Engineer: The target is 7,8-dihydroneopterin aldolase from Aquirufa: MANYQVSIDDIRIFAFHGLYPEERILGNWYTLDVVVESETQPAFSDDIANTIDYSQIYAICKQLMAEPVDLLETVAEAIAQKIKSELTEEVAVLVQISKENPPMGVSAGRSTVVYRLD

The starting nanobody, numbered sequentially along its chain, is: EVKLVESGGGLVQPGGSLRLSCAASGGTGSPIDEGWYRQTPGKQRDLVADIVLGDYIIYGDSVKGRFTISRDNTKNTVYLQMNSLKPEDTAVYYCARQEGDGESIFRGNYPYWGQGTQVTVSS

Analyst: Every structure and every effect on binding discussed here comes from computation rather than experiment.

Engineer: The first round is D33L+L53V. Binder D33 in CDR1 forms a salt bridge with target K62, and L53 in CDR2 rests against target S55 and Y58. What happens?

Analyst: The variant is a poorer predicted binder, with no reliable placement on the target. Leucine cannot keep the salt bridge, a plausible cost, though the smaller valine may contribute.

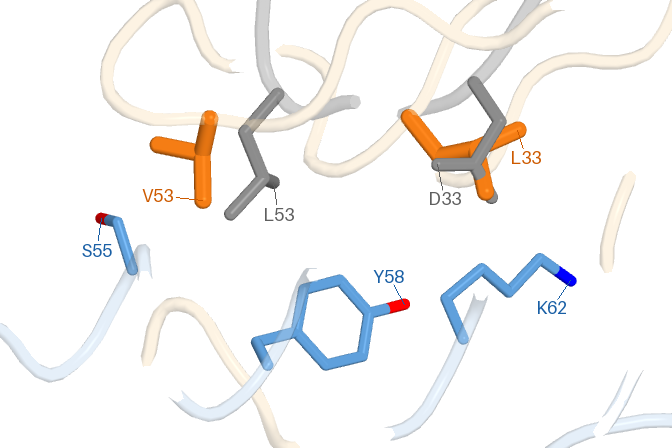
D33L+L53V near target S55, Y58 and K62, with old side chains gray, new ones orange and target residues blue. The close-ups each come from a single predicted structure, whose polar contacts are dashed; the description keeps to bonds found in a majority of the models.

Engineer: The starting design remains the template, our best so far. What about D50N+L53F? Binder D50 grazes target K62, while L53 meets target S55 and Y58.

Analyst: This is predicted to impair binding. The pose is uncertain, so contacts cannot tell us whether the lost charge or the bulky ring matters.

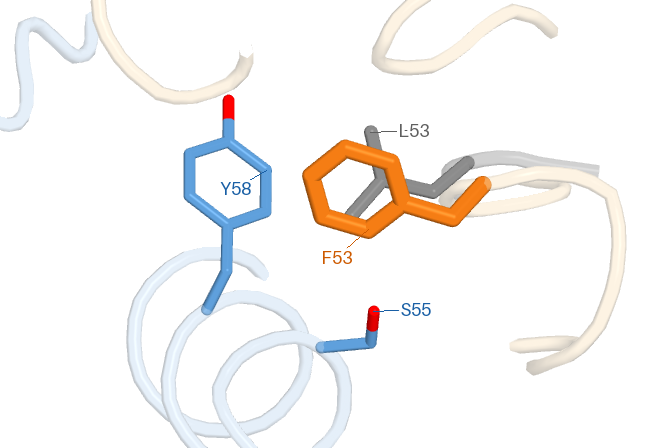
L53F beside target S55 and Y58.

Engineer: And Q98D+R107G in CDR3? Q98 brushes target W29, Y58 and K62. R107 pairs with target D10 and lies against the target's like-charged R12.

Analyst: The pair is predicted to destabilize the complex. No dependable pose emerges, but glycine cannot form the salt bridge and may loosen the loop. The aspartate could also be responsible.

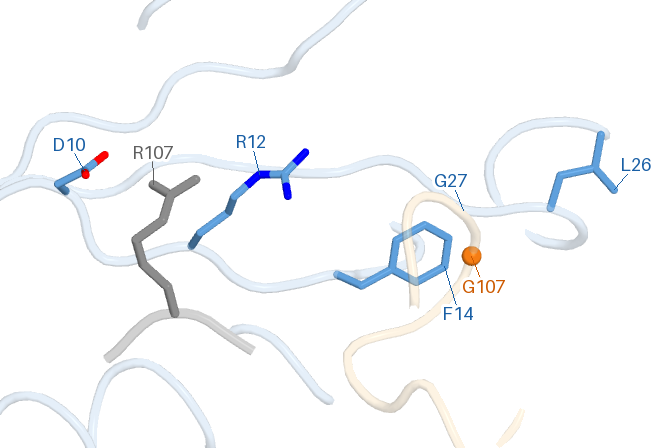
R107G laid onto the earlier design's pose, near target D10, R12 and F14.

Engineer: How does L53I+N109T fare? Binder L53 contacts target S55 and Y58, and N109 in CDR3 just reaches target W29.

Analyst: It is a better predicted binder and becomes the template. I53 only skims target S55, and T109 target W29. Elsewhere, binder D33 gains a hydrogen bond to target Y58, and binder F106 meets target Y54. The beta-branched side chains may help settle the loops, but neither can be credited alone.

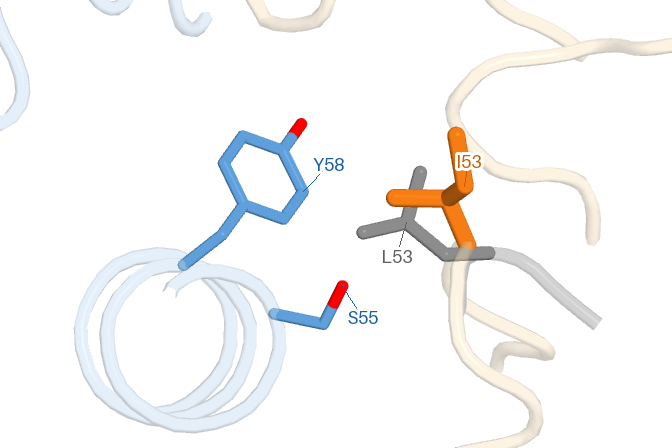
L53I beside target S55 and Y58.

Engineer: Binder Y56 in CDR2 hydrogen-bonds to target D53 and covers S55, Q56 and A59 on a target helix. What does Y56D do?

Analyst: It is predicted to impair binding. Aspartate hardly reaches the helix and loses the hydrogen bond, suggesting that tyrosine's length and ring are useful here.

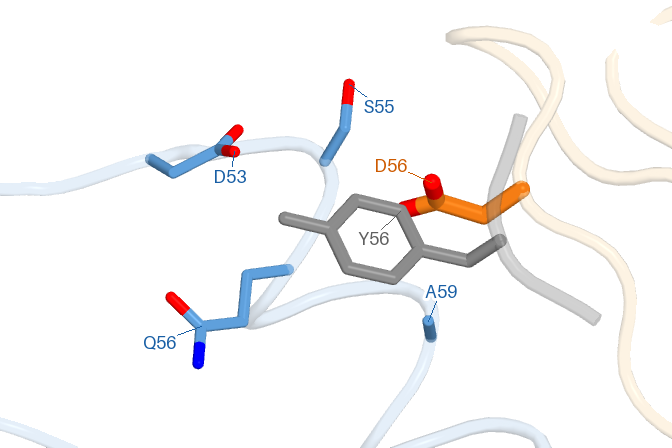
Y56D with target D53, S55, Q56 and A59.

Engineer: Next is G54Q+Y110L. G54 in CDR2 lightly touches target S55, and Y110 in CDR3 lies against target F14 and W29.

Analyst: That is a much poorer predicted binder, without a trustworthy pose. Leucine may fit the aromatic pair less well, or CDR2 may need glycine's backbone freedom.

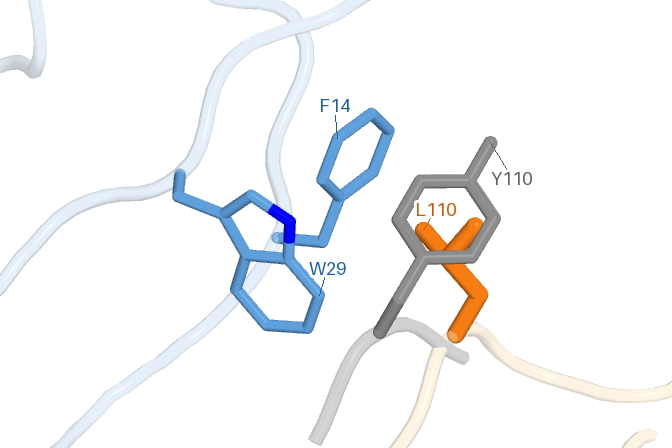
Y110L beside target F14 and W29.

Engineer: What of D50Q alone, at the binder aspartate that grazes target K62?

Analyst: It is predicted to destabilize the complex, and the placement is unclear. Even with little direct contact, the negative charge may help attract the lysine.

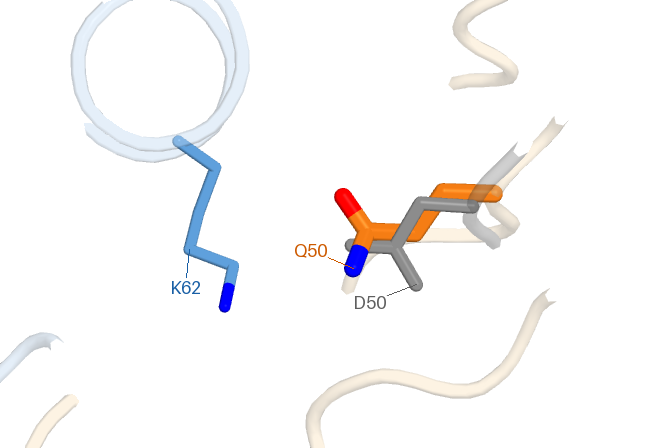
D50Q near target K62.

Engineer: And D50Y+Y56P? Binder D50 sits near target K62, while Y56 bonds to target D53 and covers the helix.

Analyst: Together they are predicted to impair binding. Y50 presses against target K62, P56 still touches target S55 and A59, and binder I53 gains a backbone hydrogen bond to target S55. Losing the old tyrosine's contacts with target D53 and Q56 may outweigh the gains, as may losing the charge.

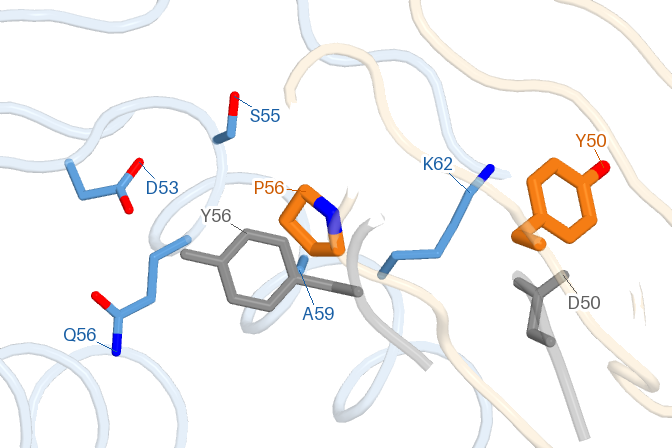
D50Y+Y56P with target D53, S55, Q56, A59 and K62.

Engineer: Binder I58 in CDR2 leans on target K62 and Q63. How does I58N turn out?

Analyst: It is predicted to destabilize the complex greatly, leaving no credible pose. Lysine and glutamine have polar tips but hydrocarbon stems, which probably suit isoleucine better than a small amide.

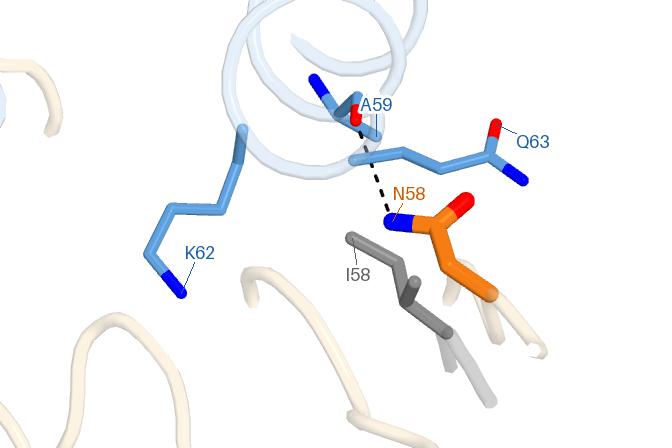
I58N near target A59, K62 and Q63.

Engineer: What about P111L in CDR3, where proline touches target F14 and W29?

Analyst: It is predicted to improve binding and joins the template. Leucine contacts both rings, while binder Y110 leaves them. Binder Q98 now packs against target W29, and G108 gains a backbone hydrogen bond to target R12. Removing proline's constraint may let the loop adjust while keeping the aromatic patch covered.

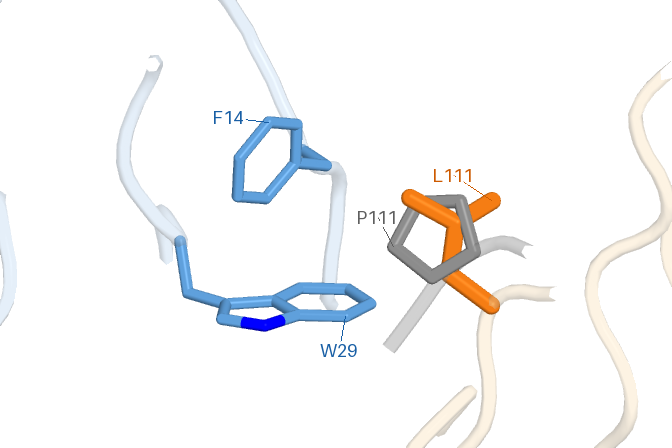
P111L beside target F14 and W29.

Engineer: Binder Q98 now touches target W29 and hydrogen-bonds to the backbone of target R12. What follows from Q98G?

Analyst: A poorer predicted binder. Glycine makes no lasting contact, and a new backbone hydrogen bond from binder T109 to target R12 apparently fails to compensate.

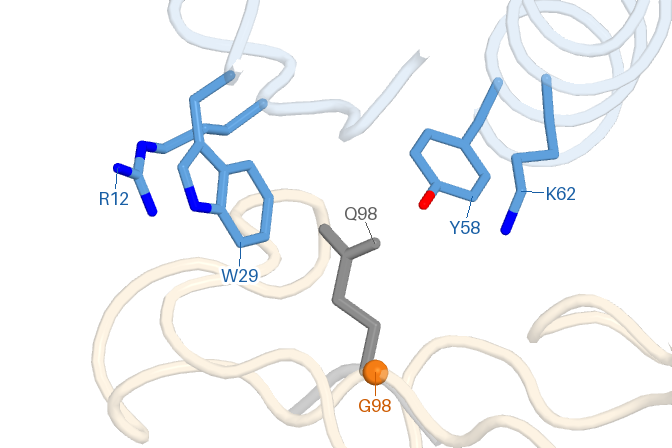
Q98G with target R12, W29, Y58 and K62.

Engineer: And R107Y, where the binder's arginine lies against target D10 and R12?

Analyst: Predicted binding is about unchanged, so the template keeps arginine. Tyrosine still touches target D10, but binder F106 loses target Y54 and S55, and G108 loses its bond to target R12. The contacts do not explain why this costs so little.

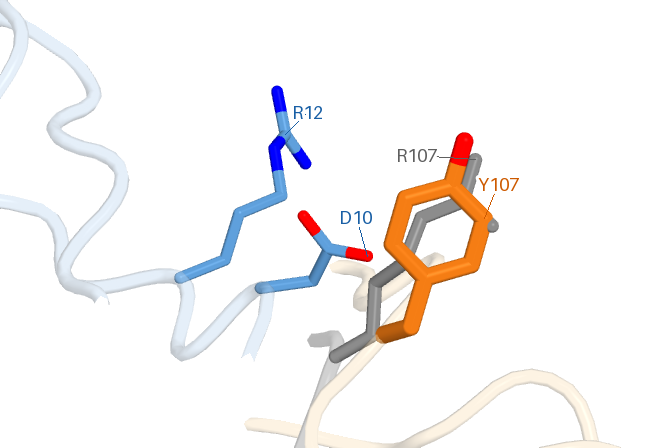
R107Y beside target D10 and R12.

Engineer: Binder G108 hydrogen-bonds through its backbone to target R12. What does G108F do?

Analyst: It is predicted to impair binding. The ring finds no steady partner, the bond disappears, and binder F106 loses both its backbone pairing with target R12 and its contact with target S55. The loop may need a shape that glycine adopts more easily.

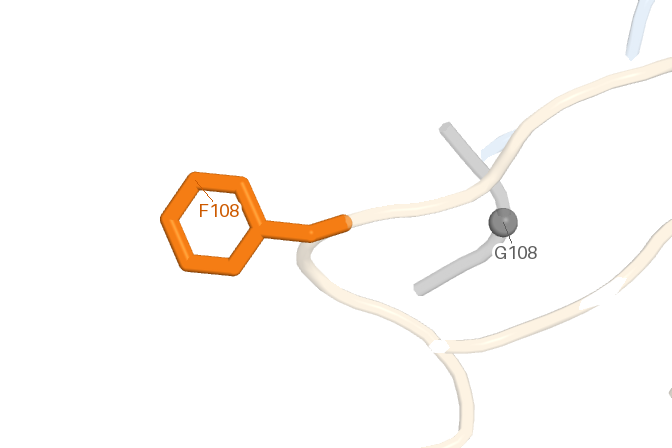
G108F, with the old binder laid onto the new pose.

Engineer: How about V52T in CDR2? The valine sits against target Y58 and A59.

Analyst: This replacement is predicted to stabilize the complex and enters the template. Threonine contacts target Y58 and K62, binder I53 gains packing against target Y58, and D33 against target K62. Binder Q98 shifts its hydrogen bond from the backbone of target R12 to that of F14, while binder R45 leaves target F16. A similarly sized side chain with a hydroxyl may better suit this partly polar helix face.

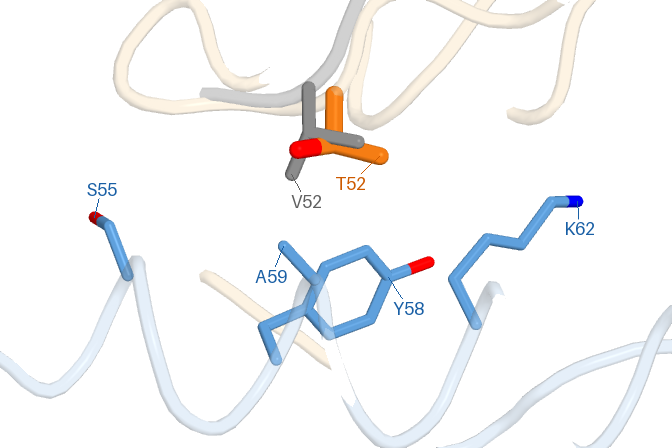
V52T with target S55, Y58, A59 and K62.

Engineer: And G108Y? That binder glycine now bonds to target R12, including backbone to backbone.

Analyst: The variant is a poorer predicted binder. Tyrosine holds no persistent contact, and binder Q98 loses its hydrogen bonds to target F14 and Y58, though some packing is gained elsewhere. As with phenylalanine, bulk probably disturbs the loop's fit along the target strand.

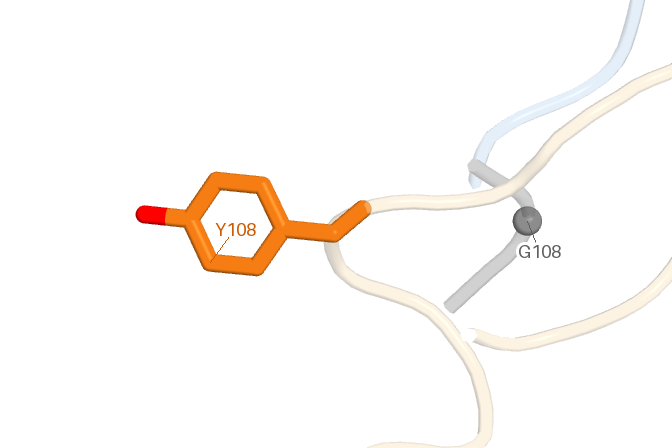
G108Y, with the old binder laid onto the new pose.

Engineer: Which design is best overall?

Analyst: The one carrying V52T+L53I+N109T+P111L, a far better predicted binder than the start, with a moderately confident modelled interface. Its sequence is: EVKLVESGGGLVQPGGSLRLSCAASGGTGSPIDEGWYRQTPGKQRDLVADITIGDYIIYGDSVKGRFTISRDNTKNTVYLQMNSLKPEDTAVYYCARQEGDGESIFRGTYLYWGQGTQVTVSS

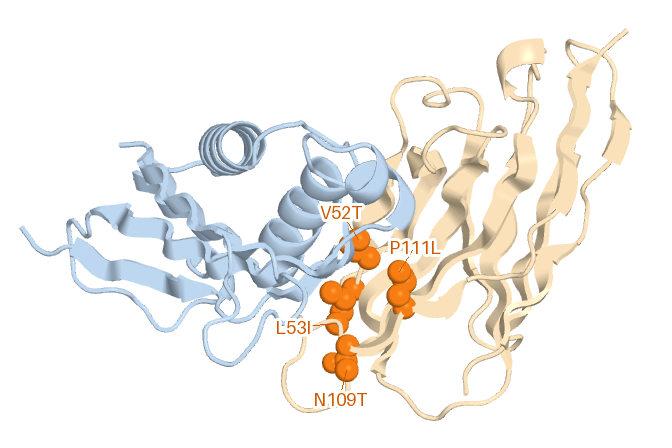
The final complex, with the target pale blue, the binder pale orange and side chains that differ from the start as orange spheres.

Engineer: What does this target want from a binder?

Analyst: Along the target helix bearing Y58 and K62, the predictions favor a binder with hydrophobic I58, an aromatic hydrogen-bonding Y56, a small polar T52 and an acidic D50. Binder I32 adds packing and D33 a salt bridge. I53 and T109 are supported only as a pair.

At the target's strands, they favor binder F106 against target I8 and I11, with F106 and a flexible G108 pairing with the backbone of target R12. Binder Q98 supplies hydrogen bonds, and hydrophobic L111 covers target F14 and W29. Binder position 107 accepts arginine or tyrosine.

In the binder, the predictions argue against aromatic bulk at 108, short polar side chains at 56 or 58, neutralizing D50 and removing the side chain of Q98.